The target is a cold-shock protein from Nocardia.

Target sequence: MDRDEVLSSLSNGRFVVVKGMVKWYDEAREFGFIDALDGGPDYLVEAEDLIGCGGRLSAGRIVEFDVTVVPKGPRALRVRAV

Starting antibody Fv, with heavy chain (HC) and light chain (LC) each numbered sequentially: VH: EVQLQQSGPELVKPGASVKMSCKASGYTFTWYFTHWVKQKPGQGLEWIGYIASRIDFIKYNEKFKGKATLTSDKSSSTAYMELSSLTSEDSAVYYCARSSSMAYWGQGTLVTVSA VL: DIVMTQSPATLSVTPGDRVSLSCRASQSIGRGLHWYRQKSHESPRLLIKYVSFRLSGIPSRFSGSGSGSDFTLSINSVEPEDVGVYYCQNNGYPPYTFGSGTKLEIK

Every structure and every effect on binding described here comes from computation, not from experiment.

## HC A52I/R54M with LC F53Y

Combining A52I/R54M in CDR-H2 with F53Y in CDR-L2 makes the antibody more likely to bind, by the model, and this variant becomes the parent. HC Ile52 reaches target Phe33, where alanine had no lasting contact. HC Met54 gives up arginine's hydrogen bonds to the target backbone at Lys72, Gly73 and Pro74, and lies against Phe33, Lys72 and Gly73. LC Tyr53 keeps the contact with target Leu37. Better hydrophobic cover of target Phe33 is a plausible reason for the gain.

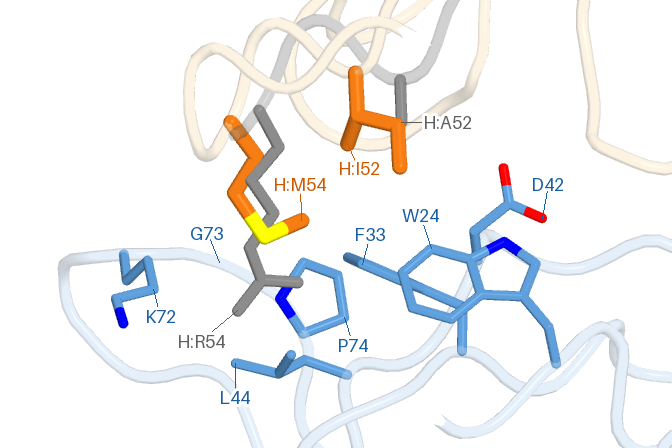
HC R54M/A52I near target Phe33, Lys72 and Gly73, with old side chains gray, new ones orange and target residues blue. Only one of the repeated predictions is pictured each time, with dashes for its possible hydrogen bonds; the description keeps to bonds found in a majority of the models.

## HC W31Q/M54N

With HC W31Q/M54N, the model finds binding far less likely. In the parent, Trp31 of CDR-H1 rests on target Pro41, Val69 and Pro74, while HC Met54 covers target Phe33. Smaller polar amides may serve these surfaces poorly, but the variant cannot be placed reliably, so its contacts are unknown.

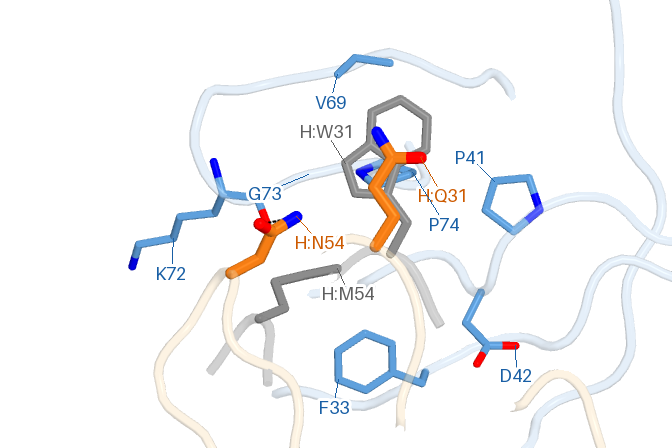
HC W31Q/M54N, shown with target Phe33, Pro41, Val69 and Pro74.

## HC W31I with LC G92A/Y93M

HC W31I together with G92A/Y93M in CDR-L3 lowers the predicted likelihood of binding. HC Ile31 holds none of tryptophan's contacts, including the backbone hydrogen bond to target Asp42. The antibody shifts, and HC Phe33 loses its bond to that aspartate too. LC Ala92 picks up target Met21, apparently too little to compensate, while LC Met93 finds no stable partner.

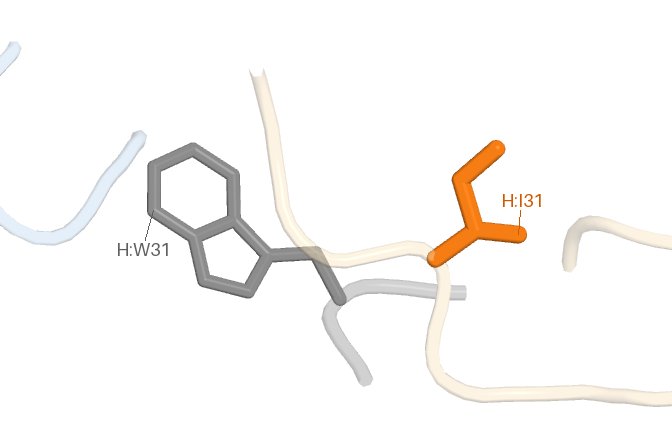
HC W31I, with the parent superimposed on the new pose and no target residue near enough to show.

## HC Y27P/Y32A/Y50L

The HC Y27P/Y32A/Y50L variant is much less likely to bind, by the model. It loses the packing of HC Tyr32 on target Gly40 and Pro41 and the hydrogen bond from HC Tyr50 to target Trp24. HC position 27 has no persistent contact either way, though proline could reshape CDR-H1. The pose moves, and HC Trp31 loses its backbone bond to target Asp42.

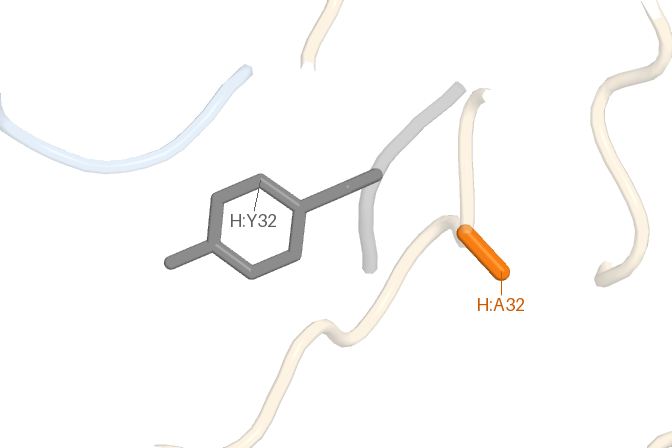
HC Y32A, with the parent overlaid on the new pose and no target residue within range.

## HC S100A with LC G32M

Pairing S100A in CDR-H3 with G32M in CDR-L1 raises the modelled likelihood of binding, and both mutations are carried forward. HC Ala100 loses serine's hydrogen bond to target Asp35 but packs against Asp35 and Lys23, while its backbone bonds to target Lys23 and Asp42. LC Met32 extends to target Met21 and Gly60, which glycine did not reach, and the LC Asn91 backbone also engages target Lys23. The added packing, the new hydrogen bonds or both could be responsible.

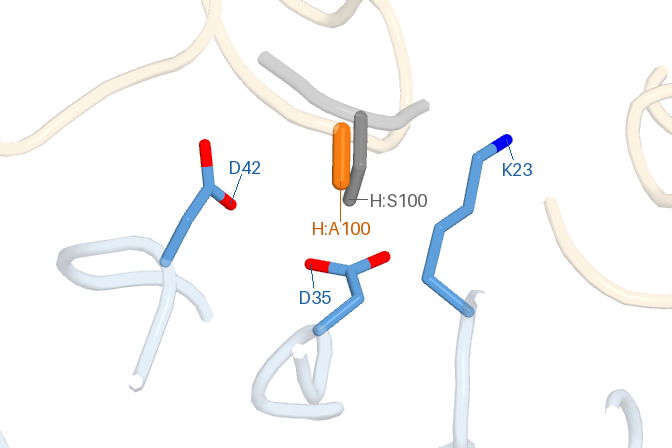
HC S100A among target Lys23, Asp35 and Asp42.

## LC K49V/Y50P/Y96I

By the model, LC K49V/Y50P/Y96I is less likely to bind than the new parent. LC Lys49, a framework residue, forms a salt bridge with target Asp35, and LC Tyr50 hydrogen-bonds to that carboxylate while covering target Met21 and Leu37. Valine and proline can supply neither polar interaction, and only a graze of Leu37 remains. LC Ile96 also drops tyrosine's contact with target Lys23.

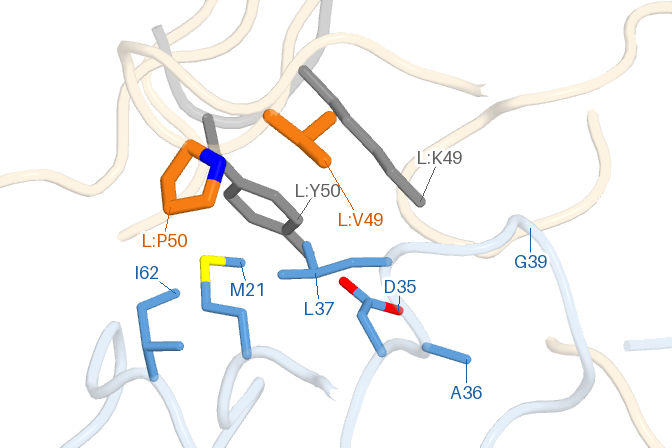
LC Y50P/K49V beside target Met21, Asp35, Ala36 and Leu37.

## HC S101A with LC M32G/Y53F

Adding HC S101A and the reversions LC M32G/Y53F leaves the antibody less likely to bind in the prediction. HC position 101 still only brushes target Asp35, and LC Phe53 meets target Leu37 as tyrosine does. The clearest loss is the packing of LC Met32 on target Met21 and Gly60, which suggests, without isolating it, that the methionine is useful.

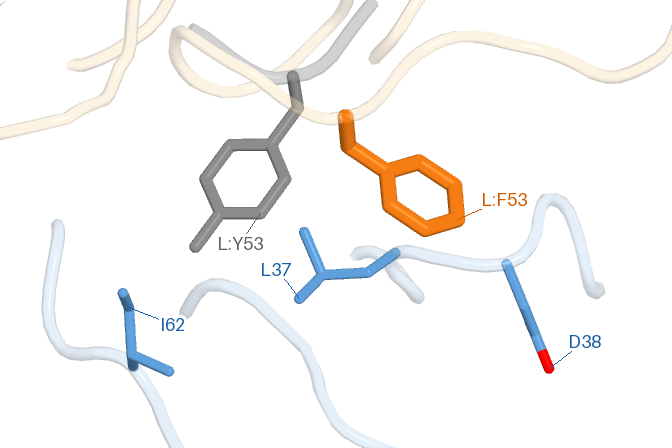
LC Y53F near target Leu37, Asp38 and Ile62.

## HC T28H/S99D

HC T28H/S99D leaves the predicted chance of binding about where it was, so the parent stays. HC His28 gains packing and a backbone hydrogen bond with target Asp4, while HC Asp99, like serine, hardly meets target Asp42. The contacts do not explain why the additions bring no benefit.

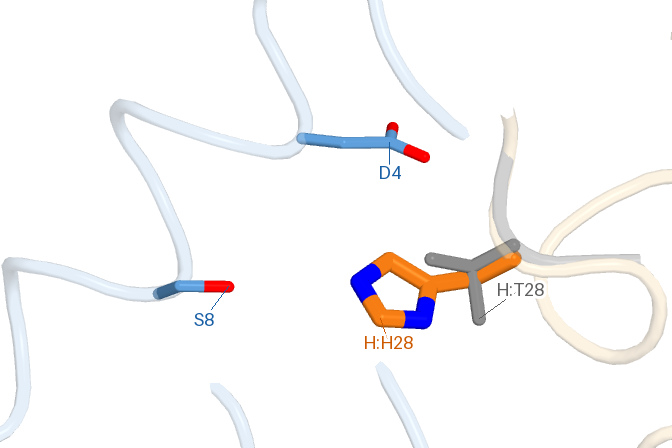
HC T28H with target Asp4 and Ser8.

## HC T28I/F57L with LC N91A

The variant carrying HC T28I/F57L and LC N91A is about as likely to bind as the parent, by the model, and is not kept. HC Ile28 stays off the target, and HC Leu57 touches target Phe31 in place of Trp24. LC Ala91 loses asparagine's hydrogen bonds to target Lys23, which seem either dispensable or offset elsewhere.

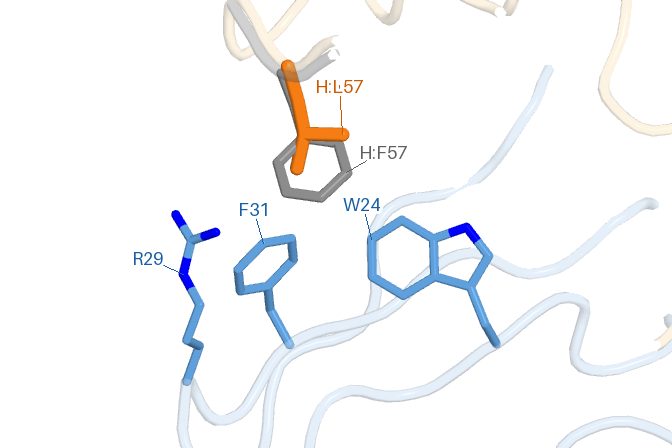
HC F57L near target Trp24, Arg29 and Phe31.

## HC F33Y/Y50P

After HC F33Y/Y50P, predicted binding is far less likely. HC Tyr33 preserves phenylalanine's contacts with target Phe33 and Asp42, and even supplies a hydrogen bond to target Trp24 as HC Pro50 loses one. HC Ala100 loses its bond to target Lys23. These modest changes hardly account for so large a drop; proline may strain the strand leading into CDR-H2.

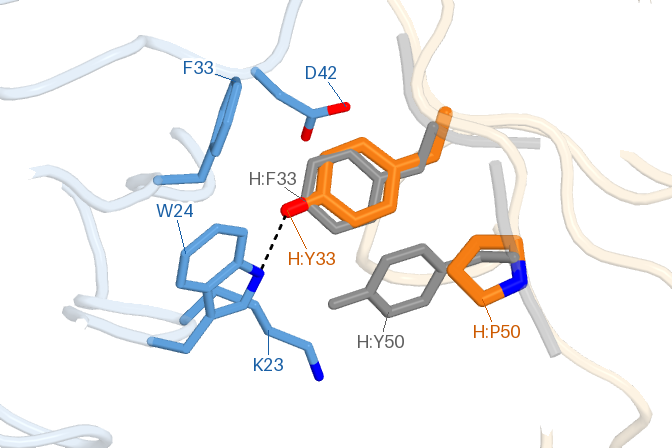
HC F33Y/Y50P with target Lys23, Trp24, Phe33 and Asp42.

## HC S99G/A100S with LC Y50L

For HC S99G/A100S with LC Y50L, the model sees essentially no change in the likelihood of binding, and the parent stands. HC Gly99 remains marginal to the interface. HC Ser100 keeps both backbone bonds and adds a side-chain bond to target Asp42. LC Leu50 retains target Met21 but lets go of Asp35 and Leu37, so tyrosine appears replaceable in this combination.

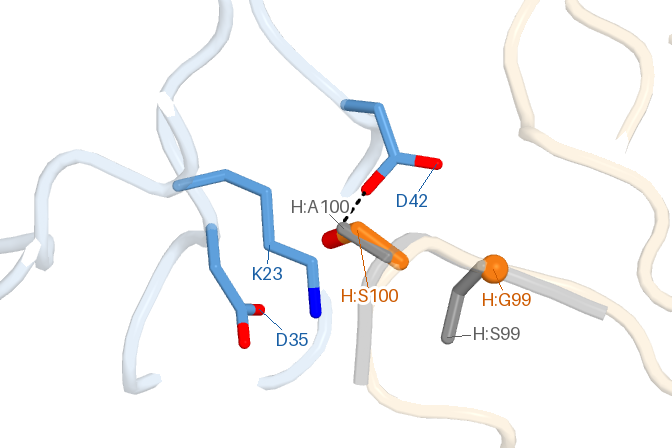
HC A100S/S99G beside target Lys23, Asp35 and Asp42.

## HC W31D/I55V/S99G

HC W31D/I55V/S99G is more likely to bind, according to the model, and takes over as the parent. HC Asp31 gives up tryptophan's contacts with target Leu7 and Val69 but forms a salt bridge with Arg3, in a target helix. Unlike the earlier isoleucine, it keeps target Pro41, Pro74 and the backbone bond to Asp42. HC Val55 stays on target Phe33 while releasing Phe31 and Lys72, and HC Gly99 only skims target Asp42. The charge pair is an attractive explanation, though it is not tested alone.

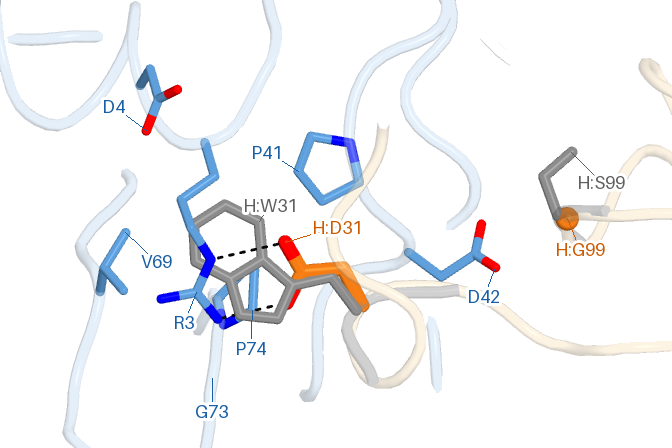
HC W31D/S99G with target Arg3, Pro41, Asp42 and Pro74.

## HC F33L/Y50E/S101R

Introducing HC F33L/Y50E/S101R makes binding much less likely in the model. HC Leu33 loses the ring's contact with target Lys23, while HC Glu50 still hydrogen-bonds to target Trp24. HC Arg101 gains a salt bridge to target Asp35, but LC Lys49 loses its own, along with its hold on target Ala36 and Leu37. The arginine may simply displace an existing partner.

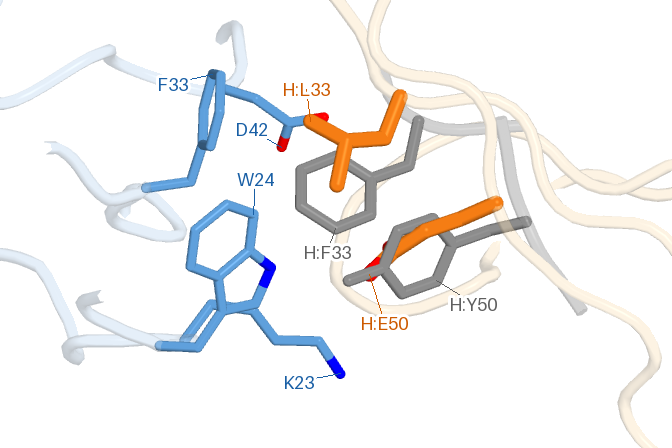
HC F33L/Y50E near target Lys23, Trp24, Phe33 and Asp42.

## HC A100K with LC Y96D

HC A100K with LC Y96D sharply reduces the computed likelihood of binding. HC Lys100 puts a positive charge beside target Lys23 and loses alanine's backbone bond to it. LC Asp96 makes no compensating salt bridge and forfeits tyrosine's packing on that same lysine. Repulsion and lost packing probably both contribute.

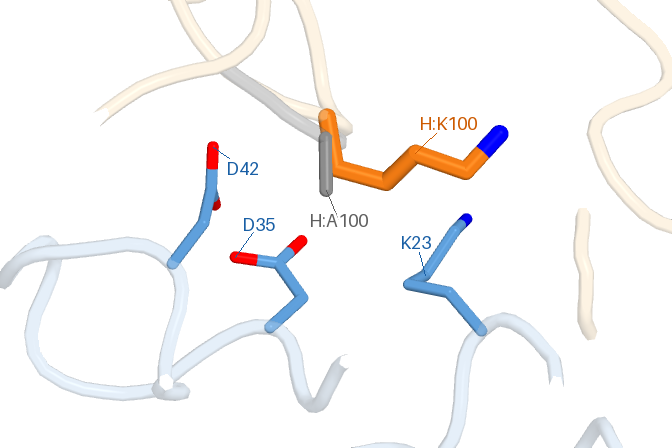
HC A100K among target Lys23, Asp35 and Asp42.

## HC F33K/F57W with LC Y96F

The model rates HC F33K/F57W with LC Y96F far less likely to bind. HC Lys33 keeps the backbone bond to target Asp42 but none of phenylalanine's packing on target Lys23, Phe33 and Asp42. LC Phe96 also disengages from target Lys23. HC Trp57 adds target Phe31 to its contacts with Trp24 and Arg29, seemingly a poor exchange for those losses.

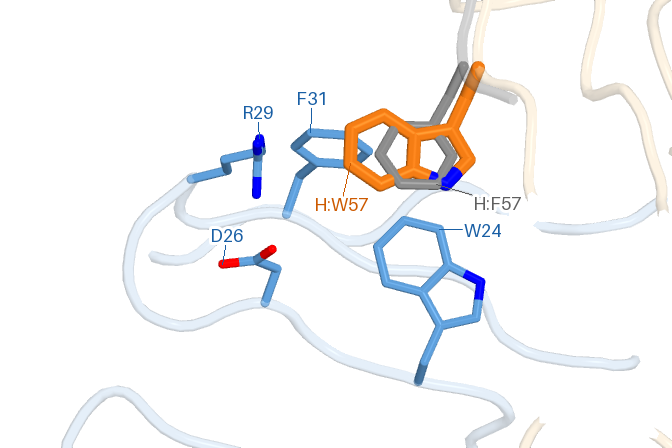
HC F57W beside target Trp24, Arg29 and Phe31.

## What the target asks of a binder

The best design carries HC W31D/A52I/R54M/I55V/S99G/S100A and LC G32M/F53Y. By the model, it is far more likely to bind than the starting antibody, and its interface is confidently predicted.

Final sequence: VH: EVQLQQSGPELVKPGASVKMSCKASGYTFTDYFTHWVKQKPGQGLEWIGYIISMVDFIKYNEKFKGKATLTSDKSSSTAYMELSSLTSEDSAVYYCARGASMAYWGQGTLVTVSA VL: DIVMTQSPATLSVTPGDRVSLSCRASQSIGRMLHWYRQKSHESPRLLIKYVSYRLSGIPSRFSGSGSGSDFTLSINSVEPEDVGVYYCQNNGYPPYTFGSGTKLEIK

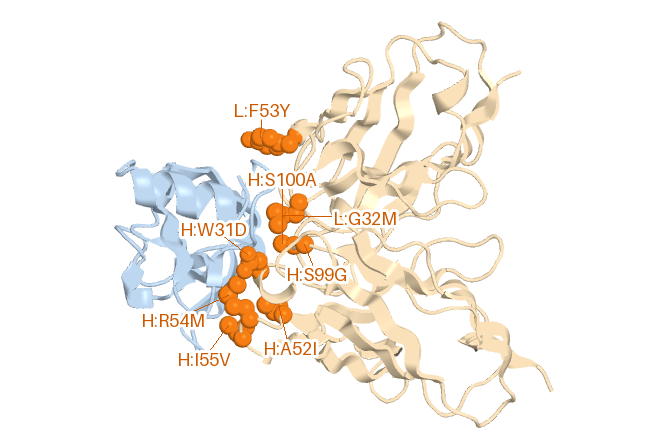
The whole final complex, with the target pale blue, the antibody pale orange and side chains that differ from the start as orange spheres.

The predictions favor hydrophobic cover for target Phe33, supplied here by HC Phe33, Ile52, Met54 and Val55, and a nonpolar side chain at LC position 32 long enough to reach target Met21. They also favor backbone hydrogen bonds to target Asp42 from HC positions 31, 33 and 100. Aspartate suits HC position 31, where it can pair with target Arg3, and a small residue, alanine or serine, suits HC position 100. LC Lys49 provides the positive partner for target Asp35, an aromatic ring at LC position 53 covers target Leu37, and LC Tyr96 lies against target Lys23.

The model disfavors every variant that replaces HC Phe33, HC Tyr50 opposite target Trp24, or LC Tyr96. It also argues against new positive charges at HC positions 33, 100 and 101, proline at position 50 of either chain, and stripping the HC Tyr32 ring from target Gly40 and Pro41. Because the mutations always come in groups, each of these preferences remains an inference.